The target was a bacterial homing endonuclease LAGLIDADG domain-containing protein.

Target sequence: MSELTPFDRGLLVGILVGEGSFGGDGKQPQITLRMHTRHEALFHWLMERFPRTKLYGPYHHGERSYYQWMARGQALVEDVLPVLDEAIVPELDAHAATRFEAMKGKYADYIARVRARATI

Starting minibinder sequence: NYYSEDEQRLRPLYAIFADYVEDDEEFEDARGLTDREKEEGARFILREMRRRGIDDLEEFPSERPGELMEIIREFLRELRQ

In silico complex, binder last:
């Protein structure tokens, strides 16, 4: 069970609406977040609340310095999606809702399979 | 030093490859790869990126996840032979 506070849920949603990339690899959905290493504390906050997700970095490539957070598989479907499903709706942000729904639509079979296994 | 530059690129790829083959349900049959095999996986990804003209090793998983998965599948298929 997630023990996220309402503040935690709002913060995740706000970060991903603003900076998240909603996609997938052709078989499963994927959400990524890349931000400058100056935001290190935010990434530690993410890992504390979503320990099954992955954090990569710090990366230093040319003049860029960033972390990359990734939610895939069960971590995405079981831990992250329930928070986003409640909040990323057209009334909040039509553009974000379109991208989020497109990702979920493309990978609906995968999401359903993961959810079915969790109940069995 | 060519190897120093390659080492800088291979460390992030090793971490990514290891996570994918250890955690992704698609690769459940590939659990238990040795450290050497994971190193070989990272080197294979690097070679494929160079062949495909992909310069940004750290953005690759987020920007081209489908191609990354294809490359990992290819490596694992060859490893089983």
């Amino acid at each position: 069970m997630s023990e996220l506070t309402p503040f935690d849920r709002g913060l995740l949603v706000g970060i991903l609406v603003g900076e998240g990339s909603f996609g997938g690899d052709g078989k499963q959905p994927q959400i990524t977040l890349r931000m400058h290493t100056r935001h290190e504390a935010l990434f530690h906050w993410l890992m504390e609340r979503f320990p099954r997700t992955k954090l990569y970095g710090p990366y230093h490539h040319g003049e860029r310095s960033y972390y990359q957070w990734m939610a895939r598989g069960q971590a995405l479907v079981e831990d992250v999606l329930p928070v986003l499903d409640e909040a990323i709706v057209p009334e909040l942000d039509a553009h974000a809702a379109t991208r989020f729904e497109a990702m979920k639509g493309k990978y609906a079979d995968y999401i359903a399979r993961v959810r079915a296994r969790a109940t069995i | 030093n060519y190897y120093s530059e390659d080492e800088q690129r291979l460390r992030p790829l090793y971490a990514i490859f290891a996570d994918y083959v250890e955690d992704d349900e698609e690769f459940e049959d590939a659990r238990g790869l040795t450290d050497r095999e994971k190193e070989e996986g990272a080197r294979f990804i690097l070679r494929e990126m160079r062949r495909r003209g992909i310069d940004d090793l750290e953005e690759f998983p987020s920007e081209r996840p489908g191609e990354l998965m294809e490359i990992i599948r290819e490596f694992l298929r060859e490893l089983r032979q």

Nothing was measured experimentally; all structures and all effects on binding were computational predictions.

The first mutant changed binder Glu58 to Leu in helix 3, where the glutamate had rested against target Tyr59 and Tyr66. This variant was predicted to gain affinity and became the parent. Leu58 kept both contacts, added target Tyr56 and Gln68, and formed a backbone hydrogen bond to Gln68. A nonpolar side chain probably suited this cluster of aromatic rings better than a carboxylate, which is costly to remove from water. Polar contacts also rearranged: target Arg34 paired with binder Asp56 instead of Glu63, and binder Glu25 reached target Arg113.

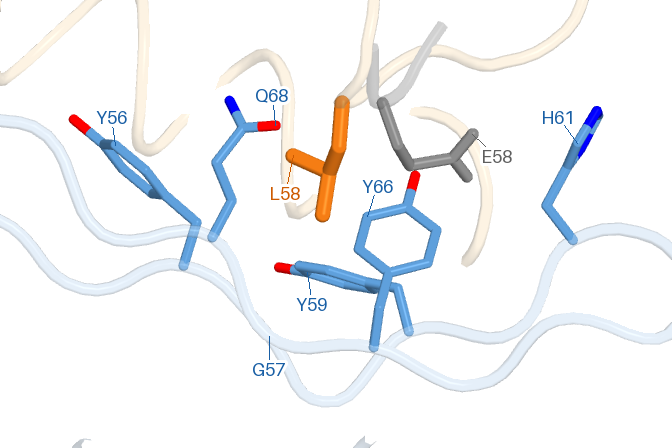
Binder Glu58 to Leu, with the old side chain in gray, the new one in orange, and target Tyr56, Tyr59, Tyr66, Gln68 and their neighbors in blue. The close-ups each come from a single predicted structure, whose polar contacts are dashed; the text counts only contacts that most of the models share.

Binder Asp56 to Thr replaced a loop residue that formed a salt bridge with target Arg34 and a hydrogen bond with target Tyr66. With this substitution, the binder was expected to bind less strongly than the parent, so Asp56 stayed. Thr56 made neither interaction and lay against target His61. New hydrogen bonds from binder Leu58, Phe60 and Ser62 apparently did not make up for the loss of the carboxylate.

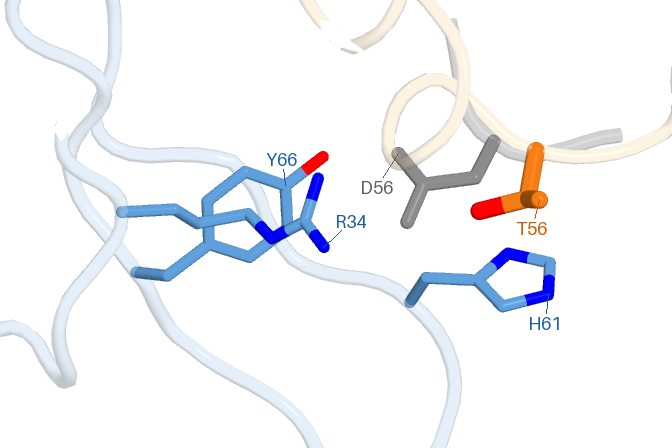
Binder Asp56 to Thr, shown with target Arg34, His61 and Tyr66.

In helix 1, binder Asp19 was changed to Trp. The aspartate had lain against target Lys54 and Tyr56, pairing with the lysine's charge and hydrogen bonding to the tyrosine. In the prediction, the substitution made binding far weaker, and it was not kept. The mutant could not be placed reliably on the target. A bulky, neutral indole was presumably a poor match for a site that engaged a small acid in two polar interactions.

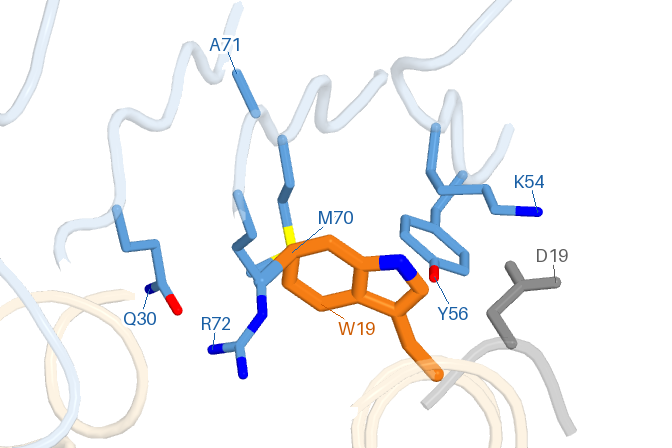
Binder Asp19 to Trp amid target residues including Lys54, Tyr56, Met70 and Arg72.

Binder Asp24 to Asn altered a loop residue that lay near the like-charged target Asp25, hydrogen bonded to target Gln28 and formed a salt bridge with target Arg72. Relative to the parent, this mutant was modelled as a much weaker binder and was set aside. Asn24 retained only the bond to Gln28. Binder Asp23 switched from target Lys54 to Arg72, and binder Glu26 lost its salt bridge to target Lys27. The charge at position 24 thus seemed to organize several ion pairs, outweighing any repulsion from Asp25.

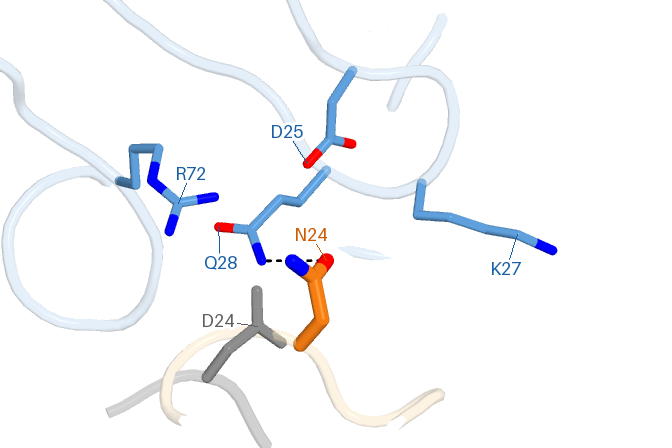
Binder Asp24 to Asn, shown with target Asp25, Lys27, Gln28 and Arg72.

In the same loop, binder Glu26 to Asp shortened a side chain that lay along target Lys27 and paired with its charge. The variant lost predicted affinity, and Glu26 was retained. Asp26 nevertheless preserved both interactions, and binder Tyr20 gained a hydrogen bond to target Arg72, so the contacts did not explain the result.

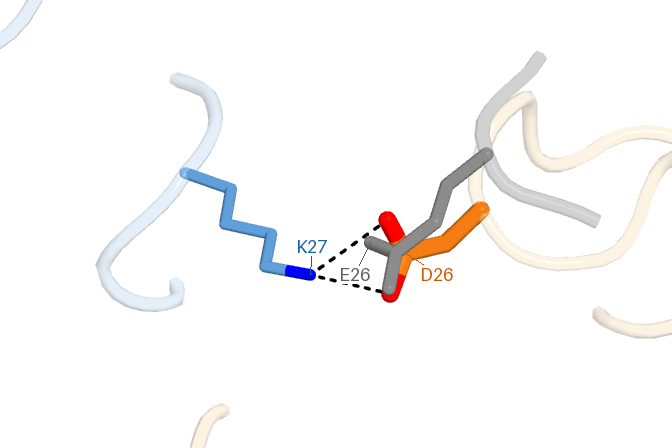
Binder Glu26 to Asp beside target Lys27.

Binder Pro65 to Gly removed a ring in helix 4 that sat against target Gly24, Asp25 and Gln30. So modified, the binder was computed to bind far less strongly, and the parent was unchanged. No dependable bound arrangement emerged. Glycine offers neither the packing surface nor the backbone rigidity of proline, and either loss may have contributed.

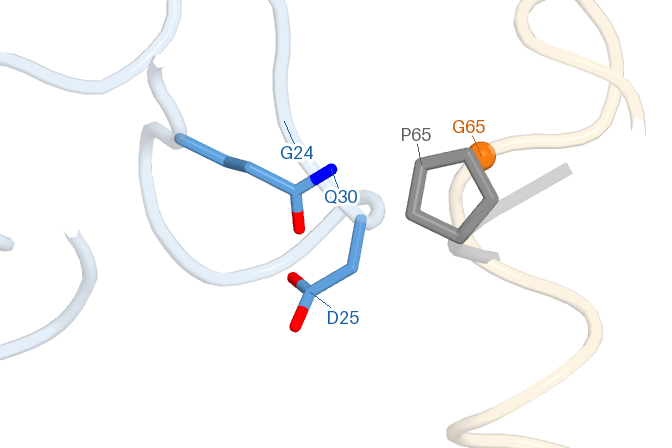
Binder Pro65 to Gly, superimposed on the parent's pose, with target Gly24, Asp25 and Gln30.

Binder Glu25 to Asp shortened a loop residue that formed salt bridges with Arg113 and Arg117 in a helical part of the target. By prediction, the substitution left binding about the same, and the parent kept Glu25. Asp25 of the binder made no persistent contact with the target. The two salt bridges therefore appeared to contribute little, as is common for ion pairs exposed to solvent.

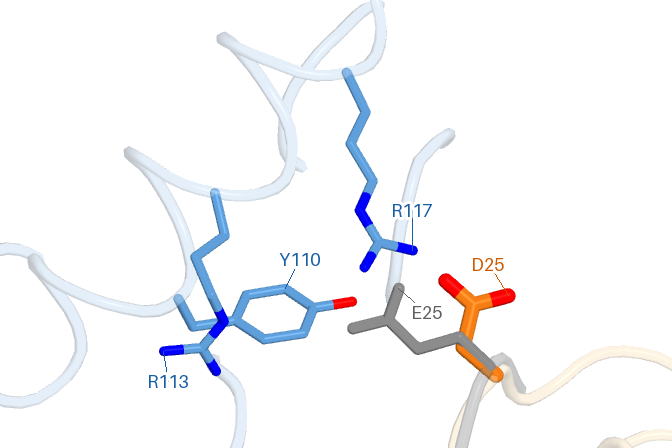
Binder Glu25 to Asp, shown with target Tyr110, Arg113 and Arg117.

Binder Asp24 to Tyr placed an aromatic ring at the loop position that had bonded to target Gln28 and Arg72. Compared with the parent, the mutant was a far weaker binder in the model and was discarded. Its position on the target was uncertain, so no contacts could be assigned. Asparagine and tyrosine differ greatly in size but are both neutral, which pointed to the missing charge as the shared cause.

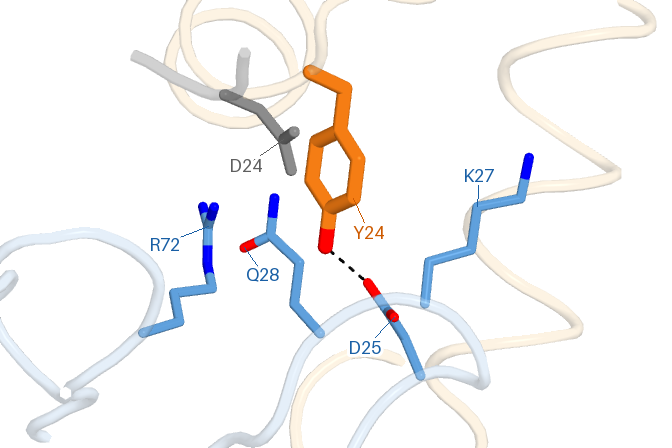
Binder Asp24 to Tyr among target Asp25, Lys27, Gln28 and Arg72.

At the end of helix 1, binder Asp23 to Asn neutralized a residue whose only contact was a salt bridge with target Lys54. This variant suffered a large loss of predicted affinity and was not carried forward. The model settled on no clear binding mode. Because the amide nearly preserves the shape of aspartate, the negative charge facing Lys54 was probably what mattered.

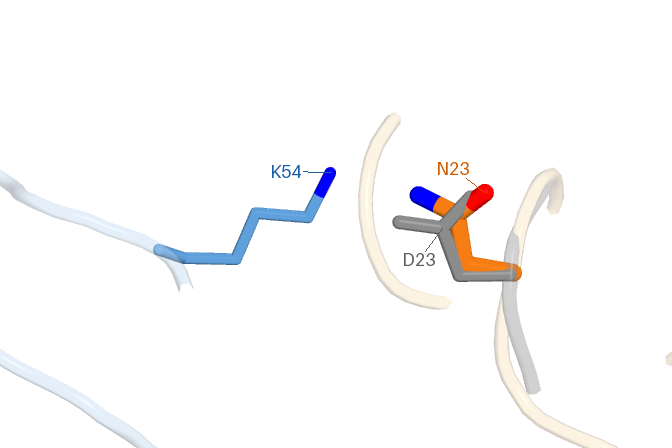
Binder Asp23 to Asn, overlaid on the parent's pose, with target Lys54.

A double mutant in helix 1 combined binder Pro12 to Val with Asp19 to Pro. Pro12 had touched target Tyr59, while Asp19 had engaged target Lys54 and Tyr56. With both substitutions, the binder was expected to bind much less strongly, and neither was kept. The complex could not be modelled with confidence. Like tryptophan, proline at position 19 removed the acid, and it may also have disrupted the helix, but its effect could not be separated from that of Val12.

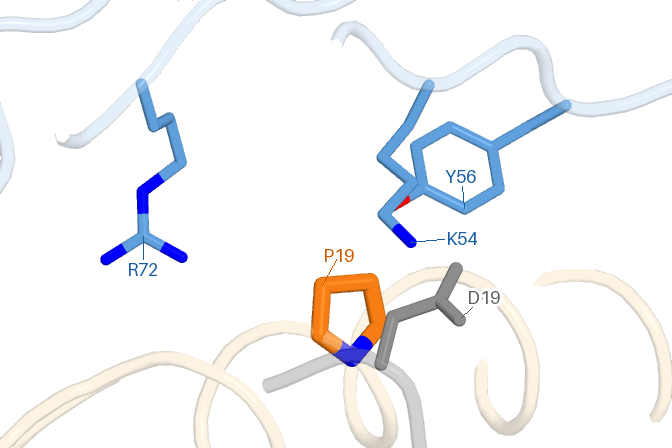
Binder Asp19 to Pro, shown with target Lys54, Tyr56 and Arg72.

Binder Leu57 to Val changed the loop residue just before helix 3, which had made no lasting contact with the target. In the prediction, this substitution made binding far stronger, and the mutant, which also carried Leu58, became the parent. Val57 lay against target Tyr59 and formed a backbone hydrogen bond to it. Binder Asp55 now met target His61, and binder Ser62 hydrogen bonded to target Thr32 and Arg34, although binder Asp56 gave up its salt bridge to Arg34. The β-branched valine may have favored an extended backbone that fitted alongside the target strand.

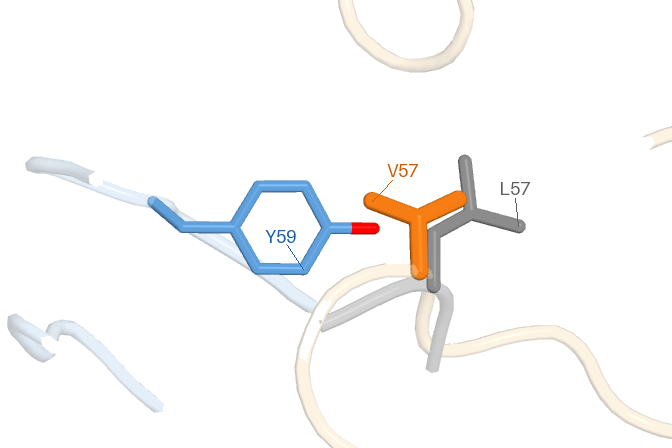
Binder Leu57 to Val beside target Tyr59.

Binder Asp55 to Glu and Pro65 to Ala were introduced together. The loop aspartate had contacted target His61, and the helix 4 proline had covered target Gly24 and Asp25. Against the new parent, this mutant was predicted to be a far weaker binder and was dropped. The binder shifted on the target, Glu55 found no stable partner, Ala65 touched only Asp25, and binder Asp56 lost its hold on target His61 and Tyr66. The earlier glycine mutant suggested that losing Pro65 played a part, although Glu55 could also have contributed.

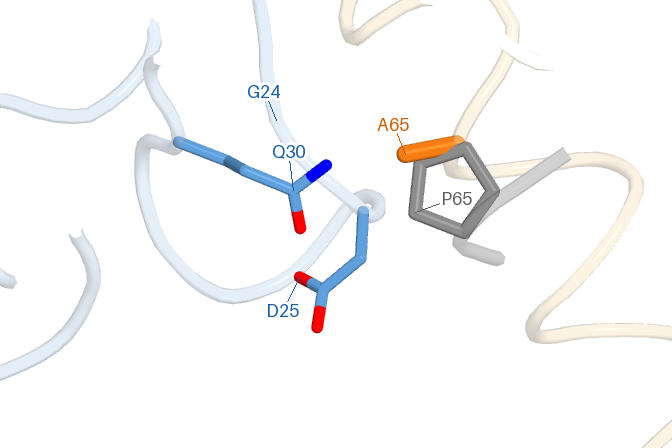
Binder Pro65 to Ala, shown with target Gly24, Asp25 and Gln30.

Binder Leu58 to Pro replaced the helix 3 residue that nestled among target Tyr56, Tyr59, Tyr66 and Gln68 and made a backbone hydrogen bond to Gln68. The variant's computed affinity fell sharply, so Leu58 remained. Pro58 reached only Tyr59, and the neighboring binder residues Asp55 and Asp56 lost contact with target His61 and Tyr66, respectively. Proline was probably too compact to fill the aromatic site, and its constrained backbone, which lacks an amide hydrogen, may have disturbed the adjoining loop.

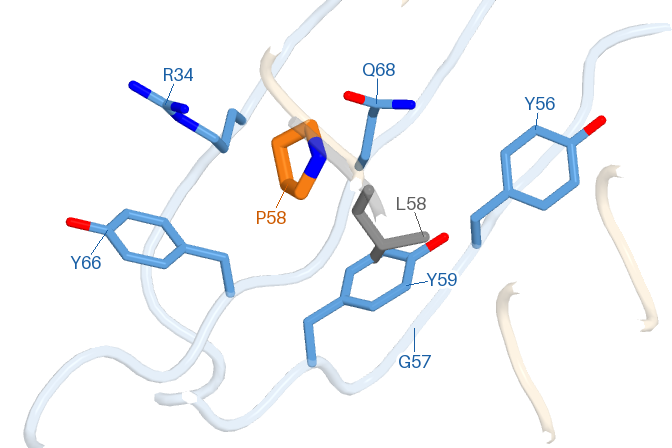
Binder Leu58 to Pro amid target residues including Tyr56, Tyr59, Tyr66 and Gln68.

Binder Ile16 to Met exchanged one hydrophobic side chain for another where helix 1 leaned on target Tyr56. With methionine, the binder was predicted to bind far less strongly, and Ile16 was kept. Met16 still touched Tyr56, but contacts were lost elsewhere, between binder Glu25, Pro61 and Ser62 and target Arg113, Met70 and Thr32, respectively. The longer, more flexible side chain may have altered how the binder was seated, though the local contacts did not account for so large an effect.

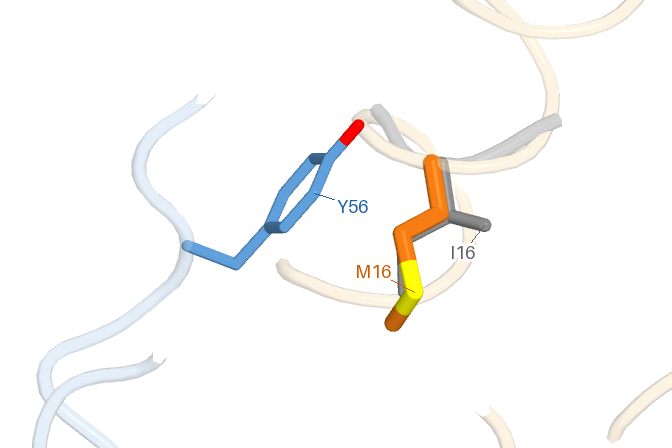
Binder Ile16 to Met beside target Tyr56.

Binder Glu25 to Arg reversed the charge of the loop residue paired with target Arg113 and Arg117. According to the model, the substitution made binding much weaker, and it was rejected. Arg25 lay against Arg117, bringing two positive charges together. Since aspartate had lost the same salt bridges at no evident cost in the previous parent, repulsion was a likelier explanation than the missing ion pairs.

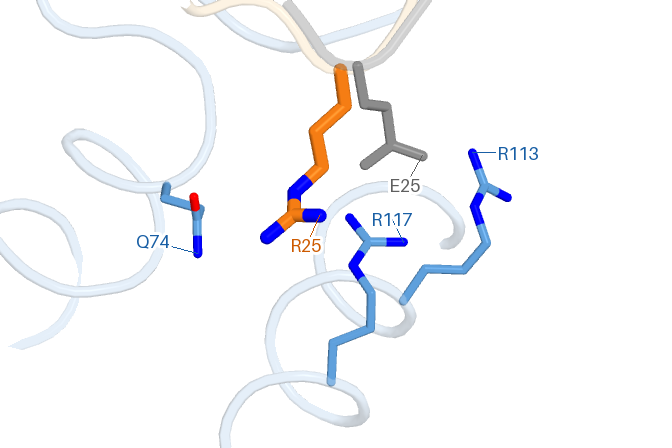
Binder Glu25 to Arg, shown with target Gln74, Arg113 and Arg117.

Binder Glu25 to Asp was then combined with Arg73 to Asp. Glu25 had bridged to target Arg113 and Arg117, and Arg73, in helix 4, had rested against target Lys27 despite their like charges. Next to the parent, the double mutant was computed to be a much weaker binder and was not retained. No trustworthy placement was obtained. The earlier tolerance of aspartate at position 25 cast suspicion on Asp73, even though an acid might seem to suit Lys27. However, Asp73 was never examined alone, and the parent had changed in the meantime.

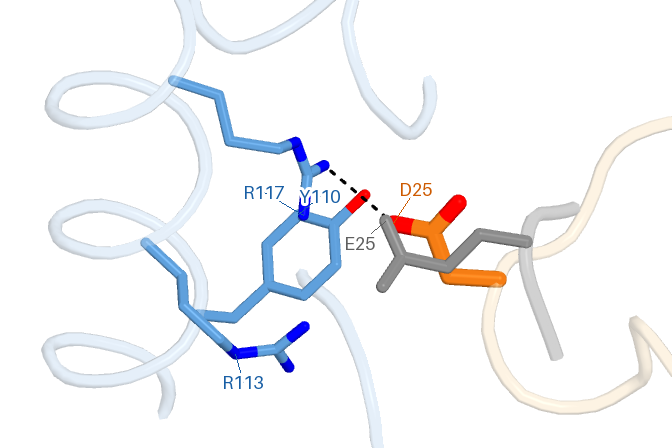
Binder Glu25 to Asp in the double mutant, with target Tyr110, Arg113 and Arg117.

Binder Pro12 to Leu was paired with Ser62 to Ala. In helix 1, Pro12 had touched target Tyr59; in helix 3, Ser62 had lain against target Thr32 and hydrogen bonded to both Thr32 and Arg34. This variant gained predicted affinity, and both substitutions were carried forward. Leu12 spanned target Tyr56 and Tyr59, while binder Gln8 newly contacted Tyr59 and hydrogen bonded to the backbone of target His60. Ala62 stayed against Thr32 without the hydrogen bonds. Leucine may have covered the tyrosines more fully, and both new residues favor helices, but neither substitution could be credited individually.

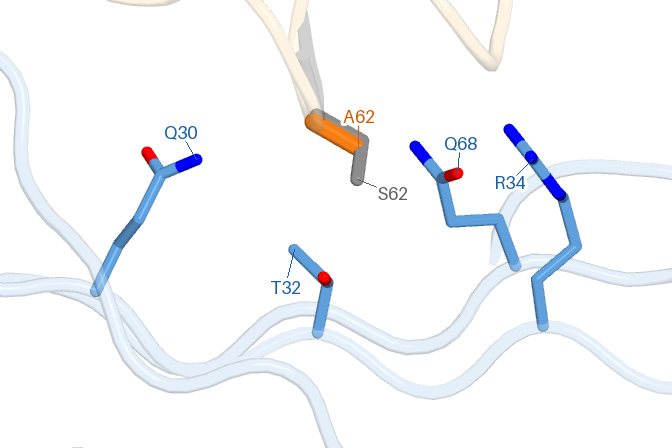
Binder Ser62 to Ala, shown with target Gln30, Thr32, Arg34 and Gln68.

This mutant was the best design overall and was predicted, with a confidently modelled interface, to bind far more strongly than the starting minibinder. It carried Pro12 to Leu, Leu57 to Val, Glu58 to Leu and Ser62 to Ala.

Final sequence: NYYSEDEQRLRLLYAIFADYVEDDEEFEDARGLTDREKEEGARFILREMRRRGIDDVLEFPAERPGELMEIIREFLRELRQ

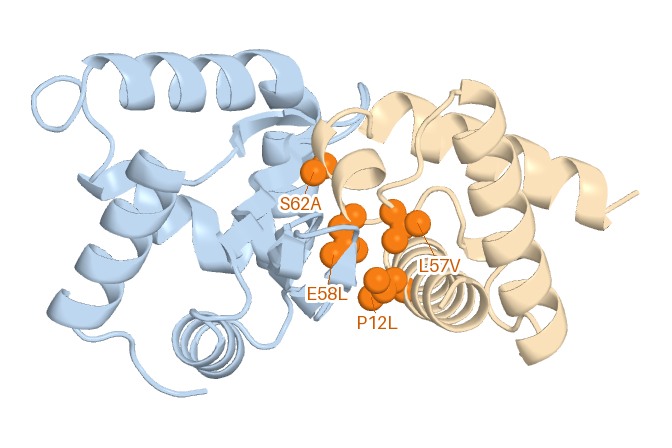
The final complex, with the target in pale blue, the binder in pale orange, and side chains that differ from the start as orange spheres.

Taken together, the predictions favored nonpolar coverage of the tyrosines on the target's strands, flanked by acids facing its basic residues. The nonpolar part centered on binder Leu58 among target Tyr56, Tyr59 and Tyr66, with β-branched binder residues Val57 against Tyr59 and Ile16 against Tyr56. Leucine at binder position 12 and alanine at 62 were favored as a pair, and proline was preferred at 65, opposite target Gly24 and Asp25. Among the binder's acids, the predictions favored Asp19 and Asp23 facing target Lys54, Asp24 facing target Arg72, the longer Glu26 at target Lys27, and Asp56, which in the final model bonded to target Arg64 and Tyr66. Binder position 25 accepted either acid when changed alone.

The predictions disfavored neutral replacements for binder Asp19, Asp23, Asp24 or Asp56, a positive charge beside target Arg117, methionine at binder position 16, proline at 58 and glycine at 65. Less certainly, they also argued against replacing binder Arg73 with an acid.